# Antibody mutations against a Streptomyces DUF7848 domain-containing protein

The target, a DUF7848 domain-containing protein from Streptomyces: MPLPEPPRPPGWAFVEDASDSPAVHETECTTCGEGPEPTVSQDVAVRQLWCAEHAARTGHTGFLALRVGLLRAVAVDGVPH

The starting antibody Fv, with heavy and light chains each numbered sequentially: VH: QVQLTESGPGLVAPSQSLSITCTVSGFPLADYRFHWVRQPPGKGLEWLVVIRVDGSTSYNSALKSRLSISKDNSKSQVFLKMNSLQTDDTAMYYCARSKLMNYWGQGTTLTVSS VL: DIELTQSPATLSVTPGDSVSLSCRASQSVGARLHWYQQKSHESPRLLIKYVFILESGIPSRFSGSGSGTDFTLSINSVETEDFGMYFCQQNYQTSLTFGGGTKLEIK

Predicted structure:
Amino acid sequence: MPLPEPPRPPGWAFVEDASDSPAVHETECTTCGEGPEPTVSQDVAVRQLWCAEHAARTGHTGFLALRVGLLRAVAVDGVPH
Amino acid sequence: QVQLTESGPGLVAPSQSLSITCTVSGFPLADYRFHWVRQPPGKGLEWLVVIRVDGSTSYNSALKSRLSISKDNSKSQVFLKMNSLQTDDTAMYYCARSKLMNYWGQGTTLTVSS
Amino acid sequence: DIELTQSPATLSVTPGDSVSLSCRASQSVGARLHWYQQKSHESPRLLIKYVFILESGIPSRFSGSGSGTDFTLSINSVETEDFGMYFCQQNYQTSLTFGGGTKLEIK
């Protein structure tokens, strides 16, 4: 089920700005601070496998999952004047 | 209780090699990555190297030719070697654990002097 | 390597002042920008991770902001235990780097 489109203020739209600051996907153990390498861990399945293997080795079962991205507001109607 | 303790020679002559050890306790060394970071007196922090759970490493690019890191999981020890020491290698040397270095040892001082 | 430039080199303030410390990266580091505190004669302490997230046990008077190449650590109403060195650090590349540091000292 797709997420609903968020509401936006009149005259503005929001786009994700990944050109200079790509979104960060991170996974981090809340007990010890370890996590998978960031390079290929953009795949959810790879991050989940890392969490399962870490839990088996250490007994730590809590994980922080982050996605941090940037948005840019852009004018859409051109009637500001 | 998580503990990291650095130990080393204290004083070495220029052109010699450094060998310092981080001894850990309170957790299995094999489950974590470890960093070496140094700090010259009155100066900032300089990251040197990391060794990961799988034994892979990454090095400070300016110092890569002089550095090596290794570990012995059975002894709970991480080792730093640095060759061709100069006086500007004088610093406090720290080991640190985990991705973002959220646990640190108290450091060991290296002085490079004739 | 990514160079991190911190400014100012030194901030002299009175307890109760609010301050902001700057970190500028030579190229984008995404959100992989973190802050450490180091008090005199102590080991560094992780303070803020991923630009915005306070490490457990860090007081709420600390905050982080920024994006891309420009980042700020803010302290709202400095307390006496806050004096010391502050370093930014990036792990966007596998060769990690720290900034040169900002010394926060009592006026």

All structures and outcomes here came from computational prediction, and none was measured in an assay.

## Light G30 to E and A31 to F

Relative to the starting template, G to E at light position 30 with A to F at light position 31 made a far better predicted binder. Light A31 had touched target V24 and V68; the phenylalanine also reached S21, G69 and L70, probably covering more nonpolar surface. Light E30 settled against target V24, so the credit could not be divided. This mutant became the template.

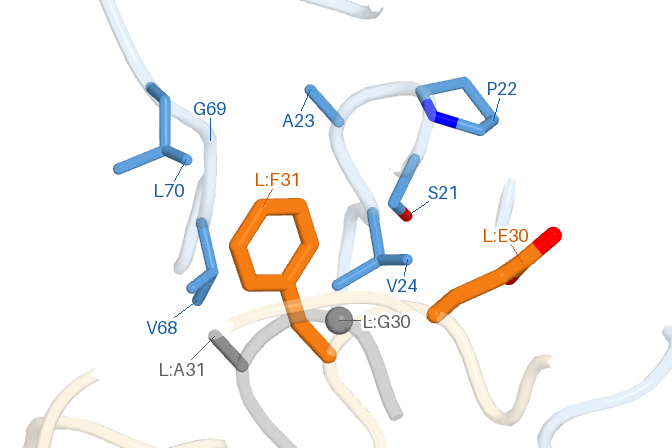
Light G30 to E and A31 to F near target S21, V24, V68 and L70, with old side chains gray, new ones orange and target residues blue. The close-ups each come from a single predicted structure, whose polar contacts are dashed; the description keeps to bonds found in a majority of the models.

## Light R32 to K and Y50 to F

R to K at light position 32 with Y to F at light position 50 was a large predicted loss for binding. Lysine still touched target P38 but lacked arginine's hydrogen bond to that backbone, salt bridge to E26 and packing on V24. Light F50 lost target V68. Either conservative mutation could have been responsible, and neither was kept.

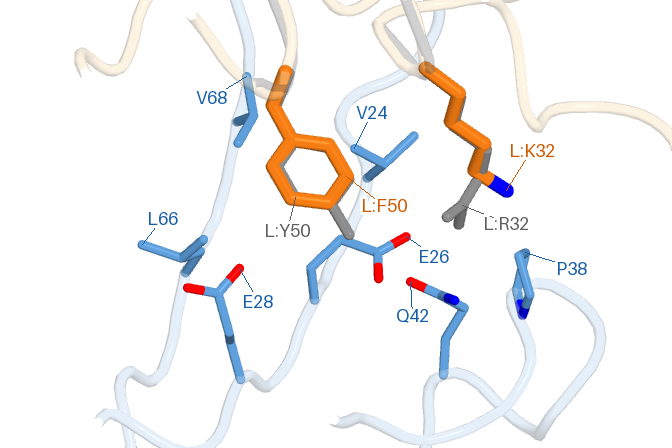
Light R32 to K and Y50 to F near target V24, E26, P38 and V68.

## Heavy S98 to G and light F31 to A

With S to G at heavy position 98 and F to A at light position 31, predicted binding came out far weaker than for the template. The pair removed a hydroxyl bonded to the target C32 backbone and the ring spanning target V24 and V68 to L70. The mutant could not be placed reliably, leaving its contacts unknown, and was discarded.

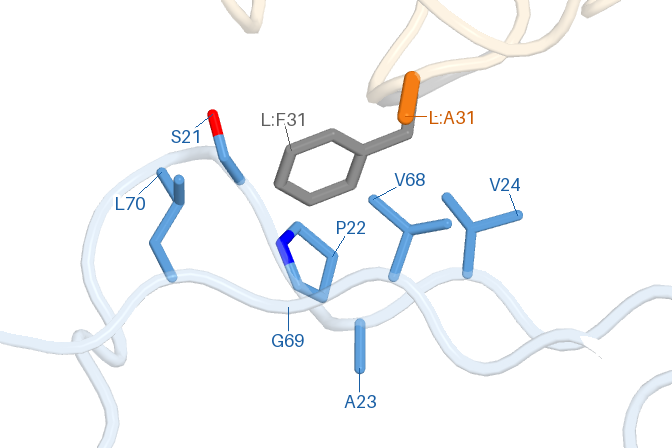
Light F31 to A near target V24, V68 and L70.

## Heavy V53 to A

The modelled interface after V to A at heavy position 53 was plausibly as stable as before. Valine had only grazed target R57 and alanine made no lasting contact, so little seemed at stake. The template stayed.

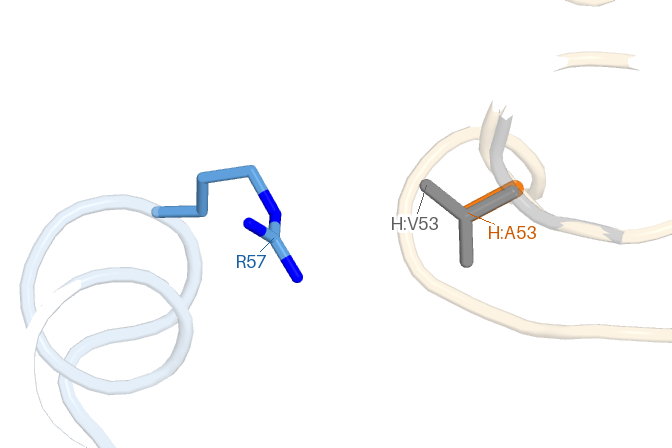
Heavy V53 to A near target R57.

## Heavy Y32 to R and light F31 to L

The mutant with Y to R at heavy position 32 and F to L at light position 31 was dropped, with far worse predicted binding. Arginine kept tyrosine's contacts with target C32 and E34 and added a hydrogen bond to the C32 backbone. Leucine lost target V24 and L70, which suggested, without isolating the cause, that it covered the patch less well than a ring.

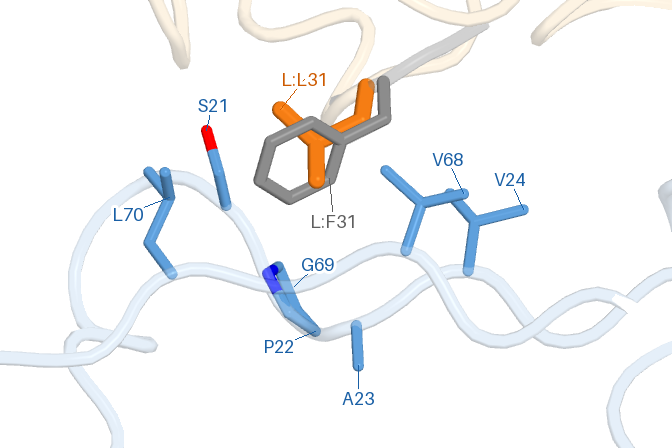
Light F31 to L near target S21, V24, V68 and L70.

## Light Y50 to K

Relative to the template, Y to K at light position 50 made a far poorer predicted binder. Lysine gained a salt bridge to target E28 but lost V68, while heavy K99 lost its bonds to target T27 and E28. Complementary charge apparently could not replace the ring's broad packing, so tyrosine stayed.

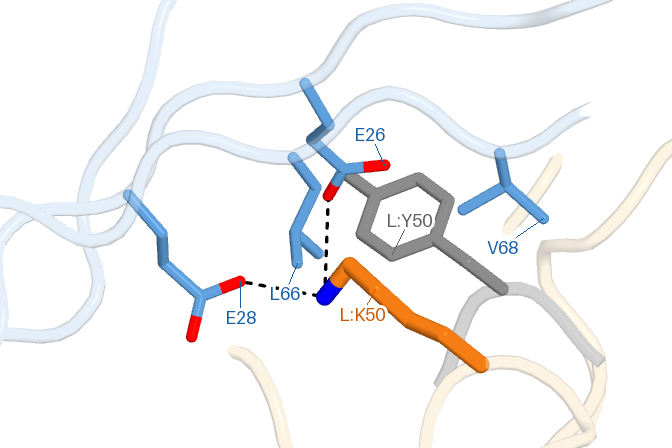
Light Y50 to K near target E26, E28, L66 and V68.

## Heavy S98 to F and light Y50 to V

S to F at heavy position 98 with Y to V at light position 50 was a large loss for computed binding. Phenylalanine lay against target C32 and E34 without serine's hydrogen bond, and the short valine no longer reached target L66. Added bulk at one site or lost reach at the other may have hurt. Both were rejected.

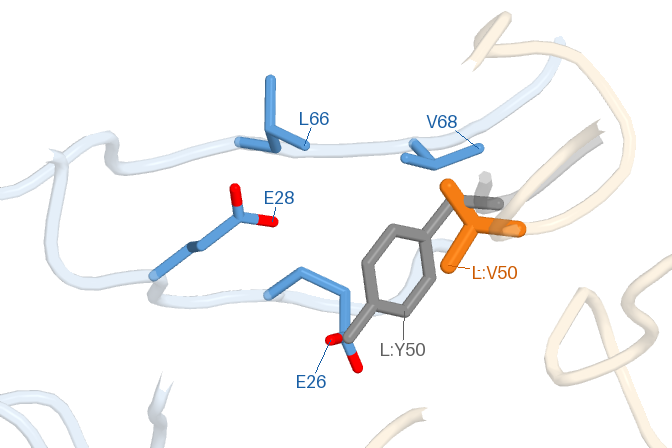
Light Y50 to V near target E26, L66 and V68.

## Heavy L100 to F and light S28 to G

With L to F at heavy position 100 and S to G at light position 28, predicted binding came out weaker. Like leucine, phenylalanine only brushed target E28 and G33, and glycine gave up a faint contact with target D20. Heavy K99 lost its bonds to target T27 and E28 but gained one to P36, hinting at an indirect effect. The template was unchanged.

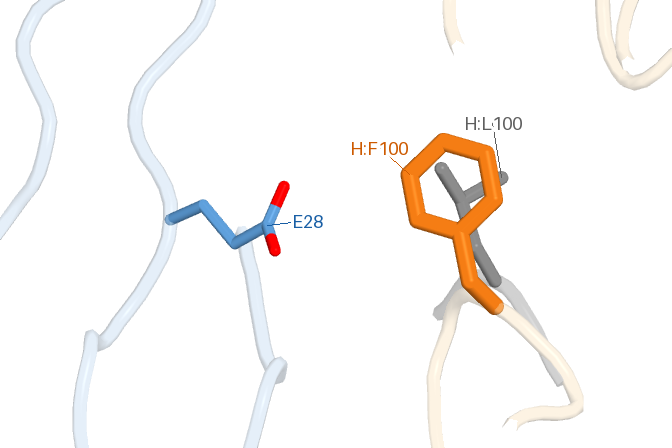
Heavy L100 to F near target E28.

## Light N91 to K

The predicted interface after N to K at light position 91 was about as stable as before. Asparagine had skimmed target P38; lysine packed against it and formed a salt bridge with E37. That bridge may have added little because heavy R33 and R52 already paired with this glutamate. Lysine was not adopted.

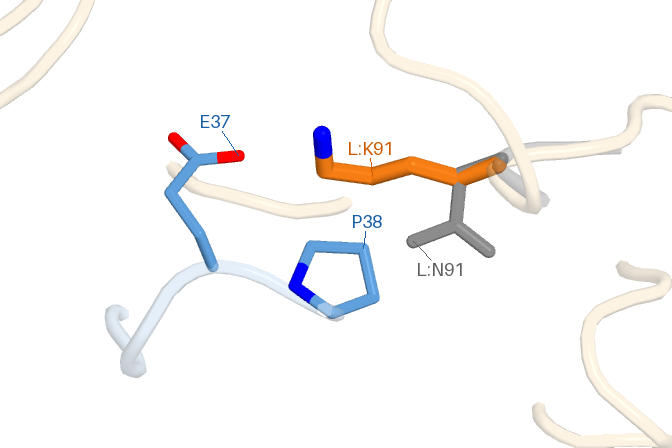
Light N91 to K near target E37 and P38.

## Heavy L100 to Y and light R32 to L

The mutant with L to Y at heavy position 100 and R to L at light position 32 was set aside as a worse predicted binder. Heavy Y100 remained peripheral, just touching target E28. Light L32 rested on target E26 and P38 but lost V24, and its nonpolar side chain could not reproduce arginine's salt bridge or hydrogen bond, a plausible cost.

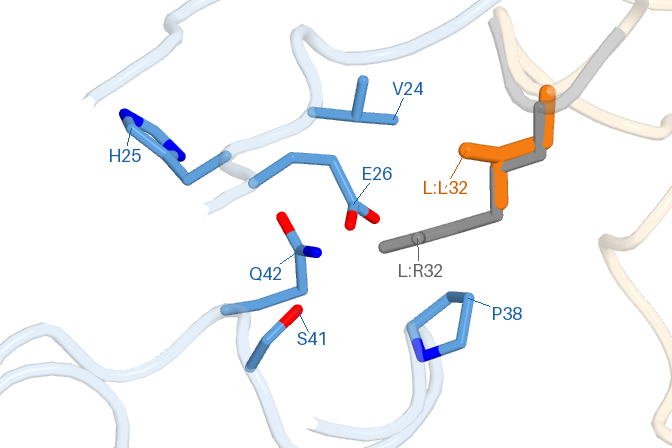
Light R32 to L near target V24, E26 and P38.

## Light R32 to Y

Relative to the template, R to Y at light position 32 made a better predicted binder. Tyrosine packed across target V24, E26 and P38 and hydrogen-bonded to E26 and Q42, a combination that apparently outweighed arginine's salt bridge. Heavy K99 lost its bridge to target E28, as in several weaker mutants, so that loss alone was a poor explanation for them. This mutant became the template.

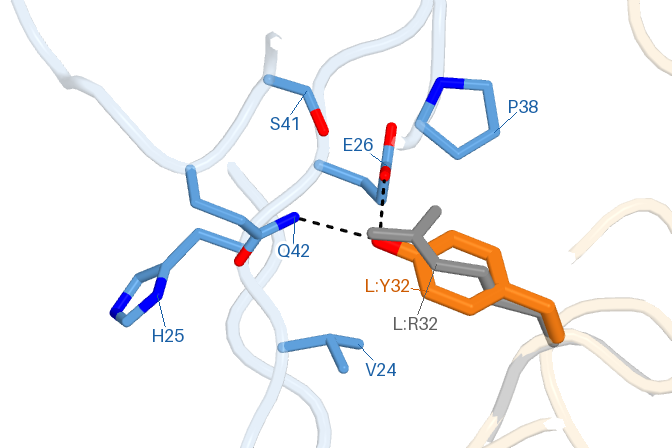
Light R32 to Y near target V24, E26, P38 and Q42.

## Heavy D31 to Q and light Y32 to L

D to Q at heavy position 31 with Y to L at light position 32 was a predicted loss for binding. Glutamine stayed on target T58 and traded packing on R57 for a hydrogen bond to its backbone. Leucine lost target V24 and both of tyrosine's hydrogen bonds, the likelier cause, though it was not tested alone. Neither was kept.

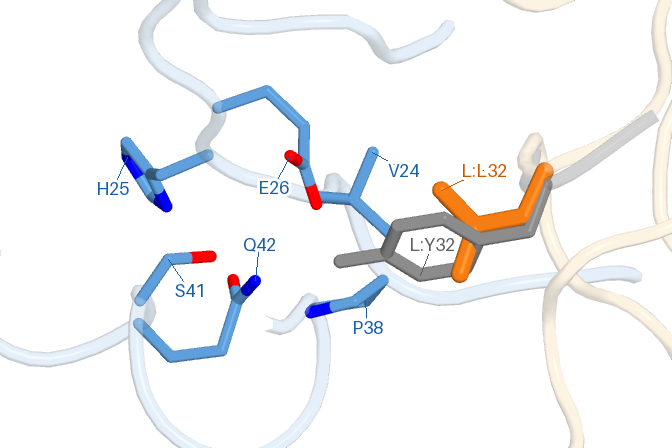
Light Y32 to L near target V24, E26, P38 and Q42.

## Heavy D54 to E

With D to E at heavy position 54, computed binding came out about equal to the template's. Neither acid made stable contact with the target, so the extra length presumably offered nothing. Aspartate remained.

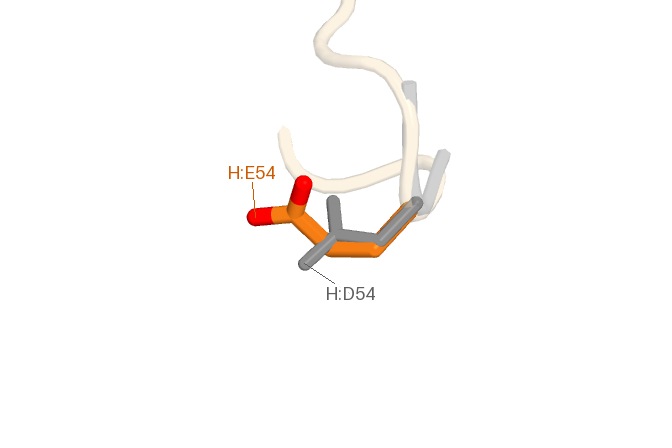
Heavy D54 to E, with no target residue close enough to draw.

## Heavy Y32 to V and S98 to A

The modelled interface after Y to V at heavy position 32 and S to A at heavy position 98 was plausibly more stable. Valine retained contact with target C32 and E34, while alanine exchanged serine's C32 hydrogen bond and E34 contact for packing on target G33. Heavy A30 gained a backbone hydrogen bond to target R57, and heavy D31 shifted from target R57 to H60. Smaller side chains may have let these loops fit more closely. The pair entered the template together.

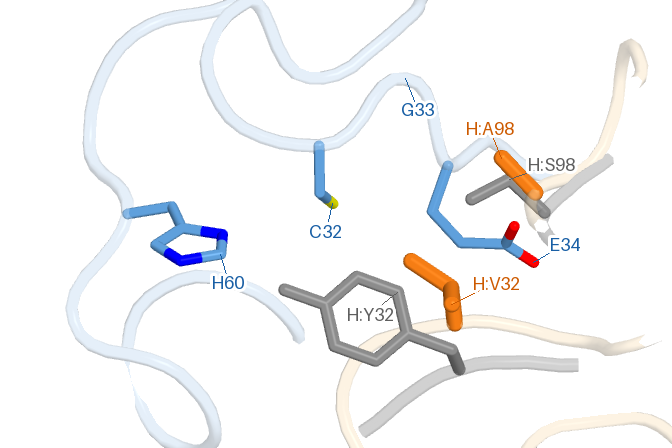
Heavy Y32 to V and S98 to A near target C32, G33, E34 and H60.

## Light F31 to P

The mutant with F to P at light position 31 was dropped for worse predicted binding. Proline held target V24 and V68 but lost S21, G69 and L70. This lone mutation supported the inference that phenylalanine's reach mattered, although proline may also have constrained the loop.

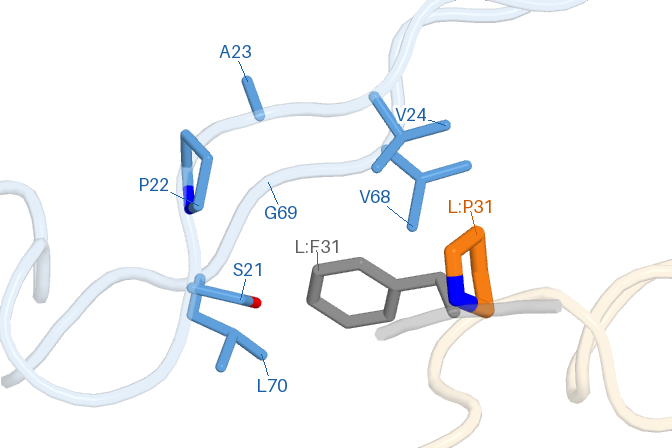
Light F31 to P near target S21, V24, V68, G69 and L70.

## The final design and what the predictions favored

The best design carried light E30, F31 and Y32 with heavy V32 and A98. Its interface was confidently modelled, and its predicted binding was far better than at the start.

Its sequence: VH: QVQLTESGPGLVAPSQSLSITCTVSGFPLADVRFHWVRQPPGKGLEWLVVIRVDGSTSYNSALKSRLSISKDNSKSQVFLKMNSLQTDDTAMYYCARAKLMNYWGQGTTLTVSS VL: DIELTQSPATLSVTPGDSVSLSCRASQSVEFYLHWYQQKSHESPRLLIKYVFILESGIPSRFSGSGSGTDFTLSINSVETEDFGMYFCQQNYQTSLTFGGGTKLEIK

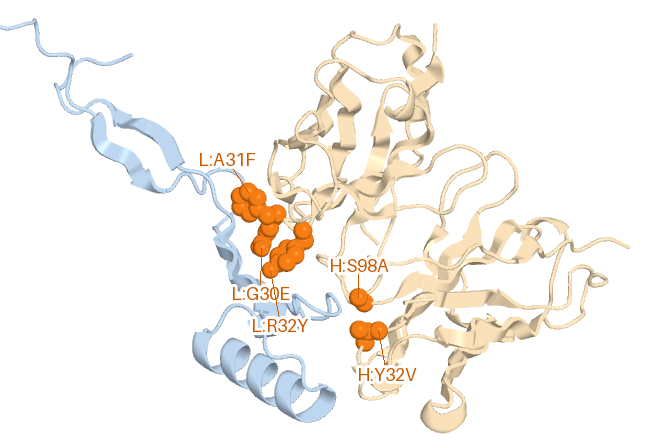
The final complex, with the target pale blue, the binder pale orange and side chains that differ from the start as orange spheres.

The predictions favored aromatic light-chain residues over the target's strands: F31 across V24 and V68 to L70, Y50 across E26, L66 and V68, and Y32 between V24 and P38, with hydrogen bonds to E26 and Q42. Beside target C32 to E34, they favored compact heavy V32 and A98, tested only as a pair. Basic residues met the target's glutamates in the final model: heavy R33 at E34 and E37, heavy R52 at E37, heavy K99 at E26 and light K49 at E28. These four were never mutated, so their importance was inferred from contacts alone.

Additional lysines brought no predicted gain, nor did the mutations at heavy 53 and 54. The predictions argued against smaller residues at light 31, leucine or lysine at light 32 and replacing light Y50, and more tentatively against rings at heavy 98 or 100, although much of that evidence came from paired mutations.